# Minibinder replacements against a Fischerella histidine kinase

The target is a response regulator receiver sensor signal transduction histidine kinase from Fischerella, possibly just one domain of it.

Target sequence: MSQESVSATKGNILIVDDQLDNLRVLSTILMDEGYQVCKALNGQMGLIACQTLAPDLILLDINMPDINGYEVCQRLKANWQTCSIPIIFLSVLDDVSDKVKGIKMDGADYITKPFQLEEVVVRVQNQYK

Starting binder sequence: QEEDFFNLTKAELQQLLKILIELLPEEEPDYKYAKKGLDVKDEEEYREYFKWAIRWLVKWMRQ

Backbone model:
Amino acid sequence: MSQESVSATKGNILIVDDQLDNLRVLSTILMDEGYQVCKALNGQMGLIACQTLAPDLILLDINMPDINGYEVCQRLKANWQTCSIPIIFLSVLDDVSDKVKGIKMDGADYITKPFQLEEVVVRVQNQYK
Amino acid sequence: QEEDFFNLTKAELQQLLKILIELLPEEEPDYKYAKKGLDVKDEEEYREYFKWAIRWLVKWMRQ
Repeated sequence: MSQESVSATKGNILIVDDQLDNLRVLSTILMDEGYQVCKALNGQMGLIACQTLAPDLILLDINMPDINGYEVCQRLKANWQTCSIPIIFLSVLDDVSDKVKGIKMDGADYITKPFQLEEVVVRVQNQYK
Repeated sequence: QEEDFFNLTKAELQQLLKILIELLPEEEPDYKYAKKGLDVKDEEEYREYFKWAIRWLVKWMRQ
């Protein structure tokens, strides 16, 4: 019987959020689950990262000071190199009640703040199933 | 890959340099280098700042 000890990552995840504490928390959770994680501090940095690092999945904050997450998502979907990368939005409850409902009706997924470890893990795992 | 880097505009380079300026302590030599890049007008010099800035940012994002 051969051993299944494999060191390959489960996937390459980009986190885009303007709060360093959010990047650290999510990075720790996802790296502990076996993902490779890259970080971006704003929308412009996120767009650059998608072209340079080729992530499998993007966790994307909505309220960022330079480009809001909805516009980042639109730009990614309009670019053939990035349009197939799944996006999970990071949102506060107020965003979910009003603005994110429109995005969710287009089939987008989201994780609410403050982050719950099991919600983060389950939502991310579902994108790789 | 490298071709994707060459497709970025002058406006995108300006934004990239501004990101680096926000990440760098003012005392670091790289801070002054990034700020100097904001004023560059020569196109070959733009390309050198662009390559440097992308490589720097990629290292930061992967930490």

All structures and binding effects described here come from computation rather than measurement.

## The end of the binder's third helix

The first mutant is p.Met61Trp. Binder Met61, in helix 3, packs against target Lys39, Met45, Ala49 and Leu53, and its backbone hydrogen-bonds to the backbone of Lys39. The replacement is predicted to be very harmful. No reliable bound model emerges, possibly because a broad, rigid indole cannot follow a slender methionine between the target's strand and helix.

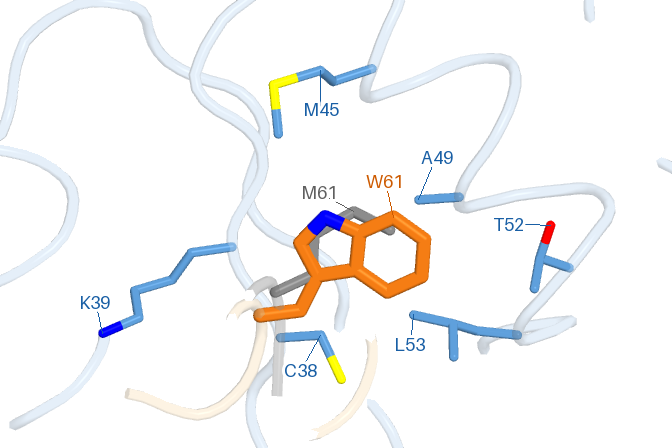
Binder p.Met61Trp near target Lys39, Met45, Ala49 and Leu53, with the old side chain gray, the new one orange and target residues blue. These views use one predicted model apiece and draw its polar contacts as dashes; some don't hold up in repeat predictions, and the text doesn't count them.

In p.Met61Leu + p.Gln63Trp, the same methionine changes along with the binder's terminal glutamine, which has a backbone hydrogen bond to target Lys39. This pair is predicted to be very harmful too, and its placement is uncertain. Leucine is hydrophobic but shorter and branched, so it may fit poorly, though Trp63 could also be responsible.

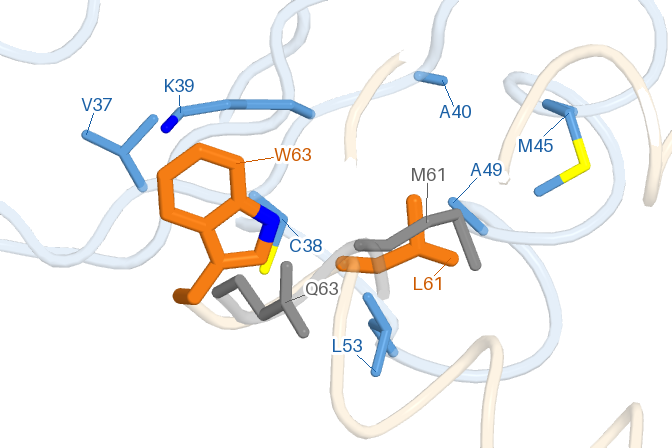
Binder p.Met61Leu + p.Gln63Trp beside target Val37, Lys39, Met45 and Leu53.

Next, p.Glu22Asp + p.Met61Tyr shortens a helix 1 residue with no steady target contact and puts a phenol at the methionine site. The combination is predicted to be severely harmful, with no trustworthy complex. A ring that is too bulky would agree with the tryptophan result, but Asp22 is not tested separately.

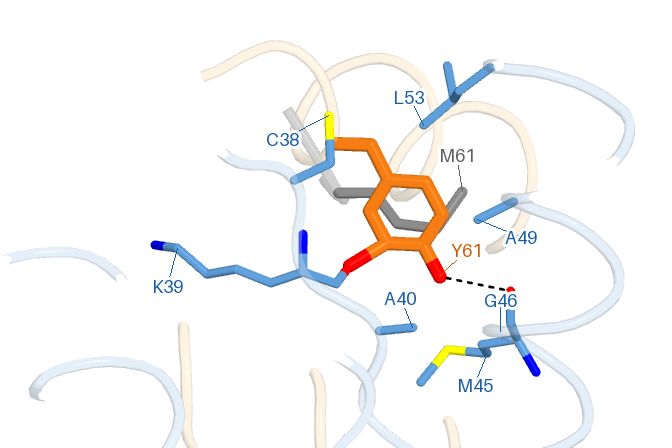
Binder p.Met61Tyr among target Lys39, Ala40, Met45 and Ala49.

The mutant p.Gln15Asn + p.Met61Val again changes Met61, together with a helix 1 glutamine that has no consistent contact at this stage. It is predicted to be strongly harmful. The binding mode is unresolved. Valine plausibly lacks methionine's reach and suits a helix less well, although Asn15 may contribute.

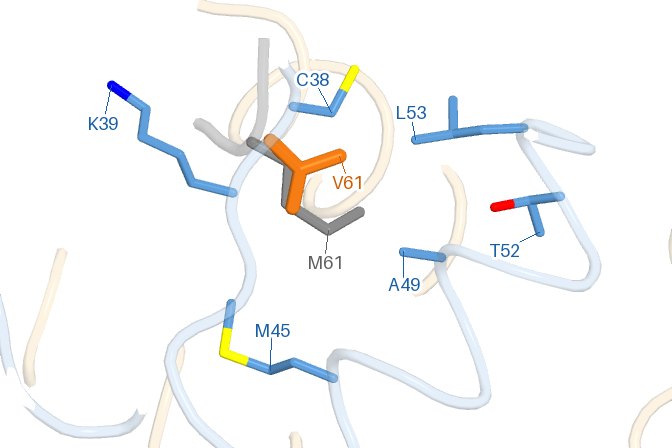
Binder p.Met61Val with target Lys39, Met45, Ala49 and Leu53.

With p.Met61Lys, the side chain lying against target Met45, Ala49 and Leu53 stays long and flexible but gains a charge. This is predicted to be very harmful and yields no dependable pose. Burying a positive charge among nonpolar groups, close to target Lys39, is probably costly. The starting sequence remains the working design.

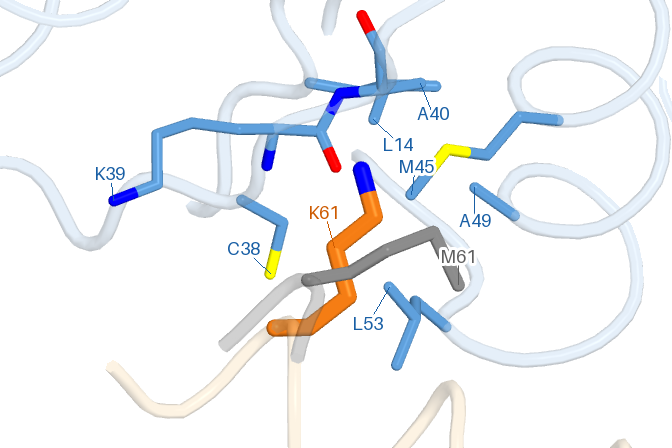
Binder p.Met61Lys, overlaid on the earlier pose, near target Lys39, Met45, Ala49 and Leu53.

## Packing around target Met45

The mutant p.Ile19Val + p.Ala53Val trims binder Ile19, which rests on target Gln44 and Met45, and enlarges binder Ala53, which has no steady contact. Together they are predicted to be helpful, and both enter the working design.

Val19 only grazes target Asn42 and Met45, and Val53 still makes no lasting contact. Elsewhere, binder Leu8 now meets target Gln44 and binder Ile54 meets target Ile48, while binder Met61 loses target Leu53. The helices may settle a little differently, but neither replacement can be credited alone.

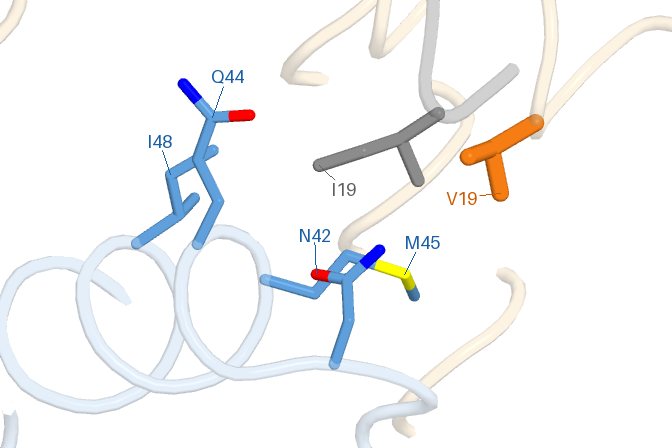
Binder p.Ile19Val beside target Asn42, Gln44, Met45 and Ile48.

In this working design, binder Met61 packs on target Lys39, Ala40, Met45 and Ala49, and p.Met61Ala cuts it to a methyl group. That is predicted to be very harmful. No convincing complex forms, presumably because too little side chain remains to fill the site.

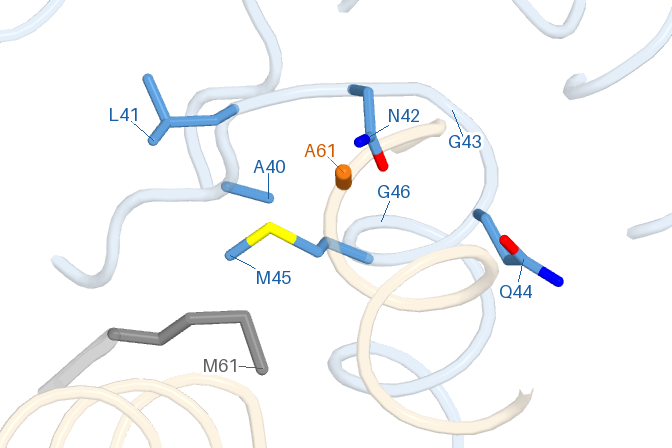
Binder p.Met61Ala, superposed on the earlier pose, with target Ala40, Leu41 and Met45.

One helical turn earlier, p.Leu57Arg changes a binder leucine that lies against target Met45. The replacement is predicted to be severely harmful, and the binder cannot be placed reliably. A charged guanidinium is likely a poor substitute for a compact hydrocarbon against methionine.

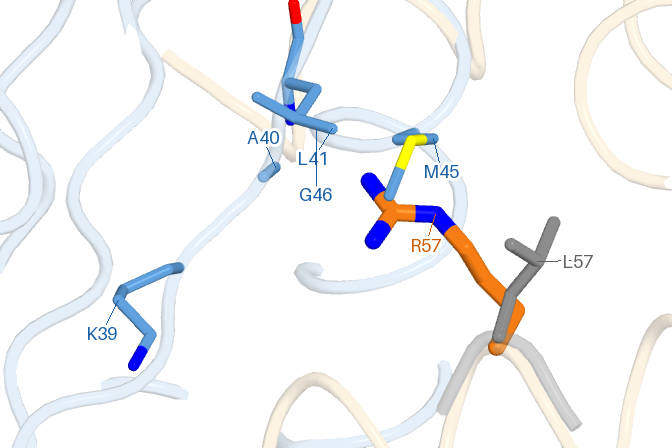
Binder p.Leu57Arg, overlaid on the earlier pose, near target Lys39, Leu41 and Met45.

## The first helix and target Gln44

Binder Glu12 packs against target Gln44, and p.Glu12Lys reverses its charge. This is predicted to be harmful. Lys12 hardly reaches Gln44, and binder Leu8 loses its contact there as well. Glutamine is neutral, so a poorer local fit seems a likelier explanation than direct repulsion.

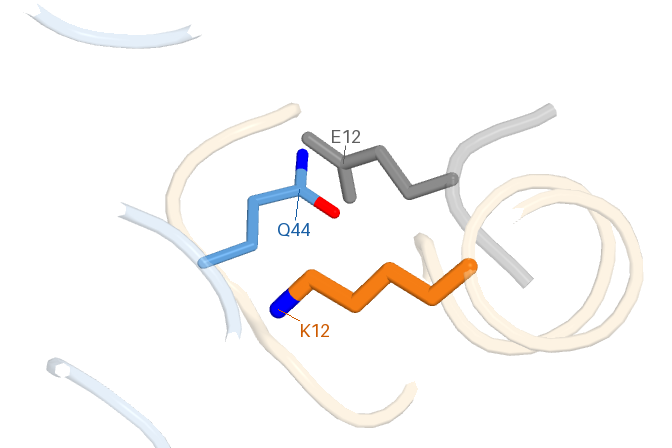
Binder p.Glu12Lys next to target Gln44.

In p.Glu12Asn + p.Leu16Tyr, both original binder residues touch target Gln44. The pair is predicted to be harmful. Tyr16 keeps Gln44 and adds target Ile48, and binder Met61 regains target Leu53, but Asn12 only brushes Gln44 and binder Leu8 again loses it. The shared pattern suggests that glutamate fits position 12 better, though tyrosine's own effect is unknown. Neither position changes in the working design.

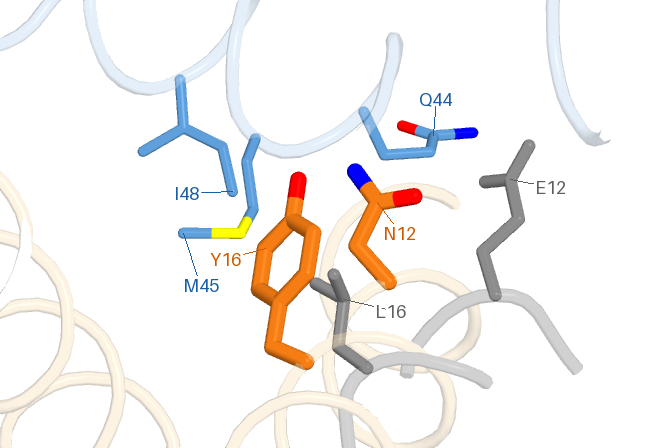
Binder p.Leu16Tyr + p.Glu12Asn with target Gln44, Met45 and Ile48.

Further along helix 1, p.Glu22Gln neutralizes a binder residue with no steady target contact. It is predicted to be helpful and is carried forward. Gln22 also stays clear of the target, while the distant binder Phe6 picks up target Gln51. Removing a negative charge may have an indirect benefit, but local contacts do not explain the gain.

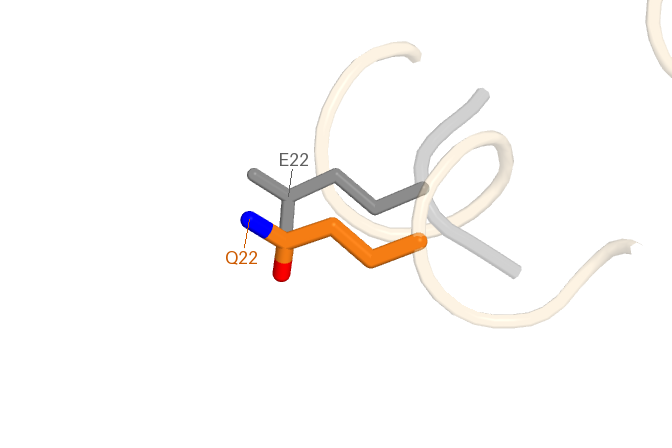
Binder p.Glu22Gln, with no target residue near enough to draw.

## The central patch and the binder's N-terminal loop

On the updated working design, p.Met61Ala again removes the side chain that packs on target Lys39, Ala40, Met45 and Ala49. Here too it is predicted to be very harmful. With no credible pose, it appears that Gln22 cannot make up for the missing packing.

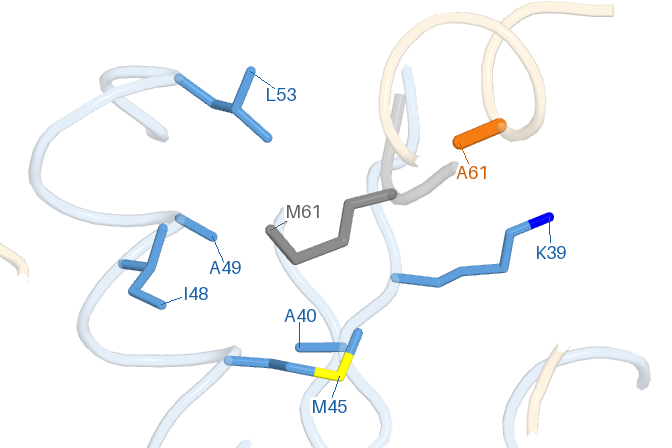
Binder p.Met61Ala, placed on the earlier pose, among target Lys39, Ala40, Met45 and Ala49.

The mutant p.Glu2Pro + p.Tyr33Arg alters the binder's N-terminal loop and helix 2, at residues without steady target contacts. It is predicted to be helpful, so both replacements join the working design. Pro2 lightly touches target Thr52, Arg33 has no regular partner, and binder Val19 now packs against target Met45. Proline may stiffen the loop, and both replacements make the binder less negative, but their contributions cannot be separated.

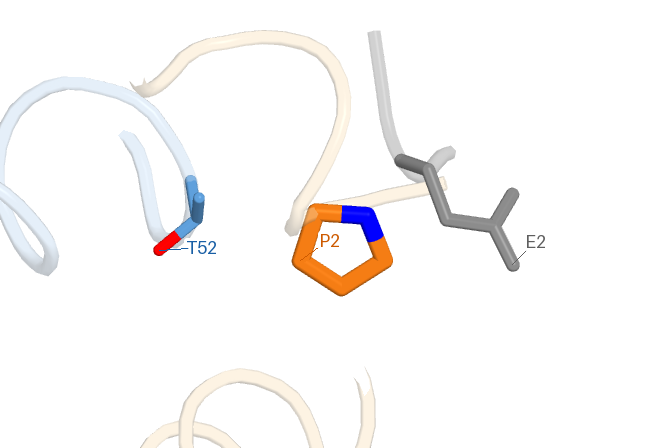
Binder p.Glu2Pro near target Thr52, with the old binder overlaid on the new pose.

In p.Phe6Leu + p.Leu57Gln, the binder's loop phenylalanine starts out against target Ile48, Gln51 and Thr52, and its Leu57 against target Met45. The pair is predicted to be strongly harmful, leaving no well-defined complex. Leucine offers less surface than the aromatic ring, and glutamine, like arginine earlier, brings polarity to a hydrophobic contact. Either could account for the result.

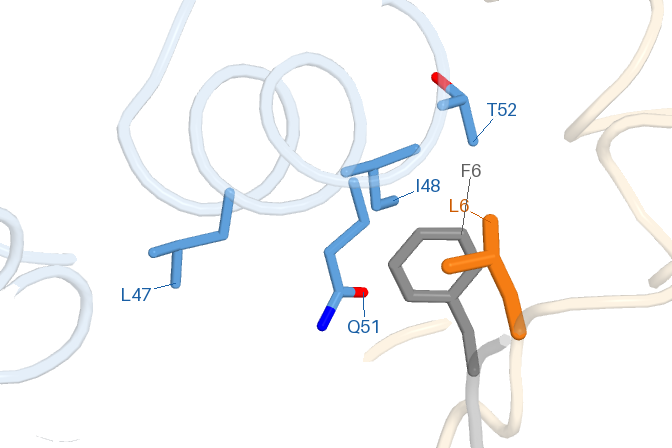
Binder p.Phe6Leu beside target Leu47, Ile48, Gln51 and Thr52.

## The third helix and its surroundings

The replacement p.Phe50Gln makes a helix 3 position polar where the binder's phenylalanine has no steady target contact. This is predicted to be helpful and becomes part of the working design. Gln50 makes no lasting contact either, but binder Glu12 now packs on target Gln44 and binder Val58 on target Leu53. A small shift in how the helices sit is one possible explanation.

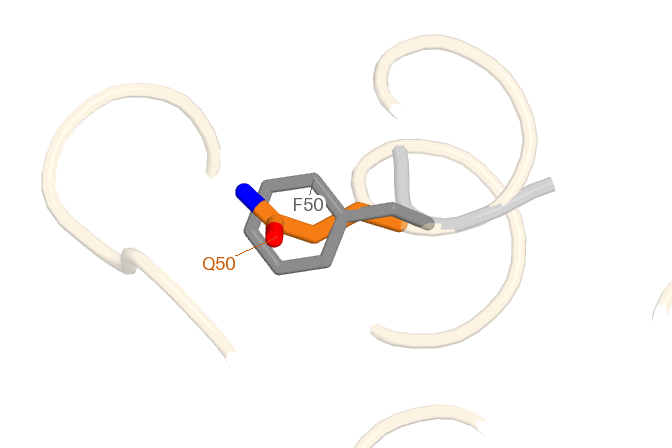
Binder p.Phe50Gln, with no target residue within drawing range.

In this background, p.Met61Ala once more shortens the residue contacting target Lys39, Ala40, Met45 and Ala49. It is predicted to be harmful, though less so than before. This time there is a usable pose, in which Ala61 keeps the backbone bond to Lys39 but loses the packing.

Helix 1 rearranges its contacts: binder Gln15 trades its hydrogen bond with target Asp66 for a backbone bond to target Asn42, binder Leu16 reaches target Met45, and binder Val19 reaches target Leu41. These apparently do not compensate, and Met61 stays.

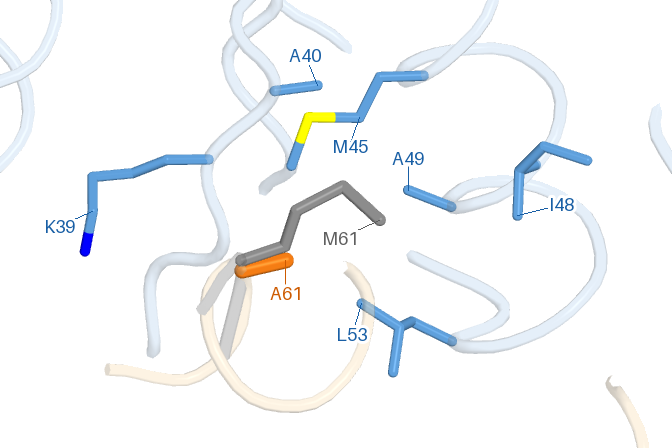
Binder p.Met61Ala with target Lys39, Ala40, Met45 and Ala49.

The mutant p.Lys32Ile + p.Lys51Arg changes binder lysines in helices 2 and 3, neither in steady contact with the target. It is predicted to be harmless, with essentially no change. The new residues also stay off the interface, which probably explains the result, and they are not kept.

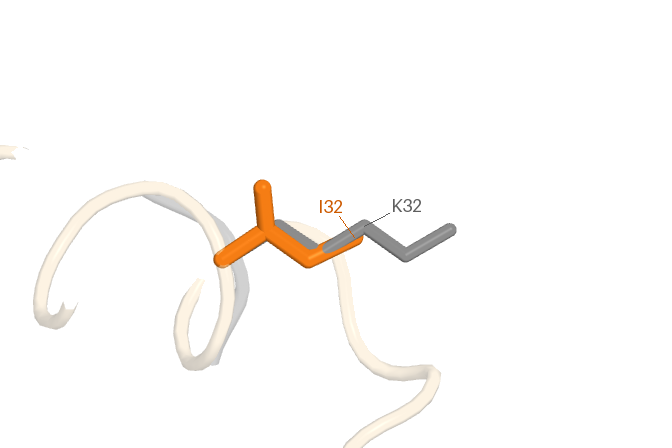
Binder p.Lys32Ile, with no target residue close enough to show.

## What this target wants

The best design carries p.Glu2Pro + p.Ile19Val + p.Glu22Gln + p.Tyr33Arg + p.Phe50Gln + p.Ala53Val. It is predicted to bind far better than the start, with a confidently modelled interface.

Final binder sequence: QPEDFFNLTKAELQQLLKVLIQLLPEEEPDYKRAKKGLDVKDEEEYREYQKWVIRWLVKWMRQ

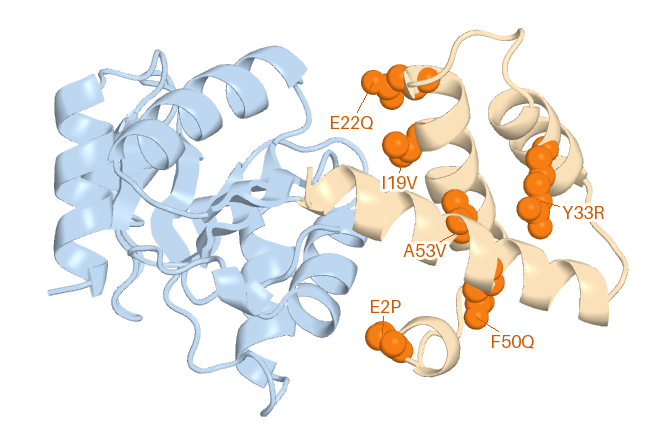
The final complex, with the target pale blue, the binder pale orange and side chains that differ from the start as orange spheres.

The predictions favor a hydrophobic center around target Met45, covered by binder Val19, Leu57, Trp60 and Met61. Position 61 appears to need methionine's long, flexible, uncharged side chain, and position 57 a nonpolar one such as leucine. Backbone hydrogen bonds from binder Met61 and Gln63 to target Lys39 accompany this packing.

On one flank, binder Leu23 and Trp60 cover target Leu20 and Leu41. On the other, binder Phe6, Ile54 and Val58 lay nonpolar surface along target Ile48, Gln51, Thr52 and Leu53. Binder Glu12 and Leu16 sit against target Gln44, and binder Gln15 hydrogen-bonds to target Asp66. Most of these roles rest on modelled contacts rather than isolated replacements.

The predictions argue against rings, short side chains or positive charge at binder position 61, polar groups at 57, and lysine in place of Glu12. They favor preserving the center while exploring its surroundings, including positions that never touch the target, such as the glutamines at 22 and 50.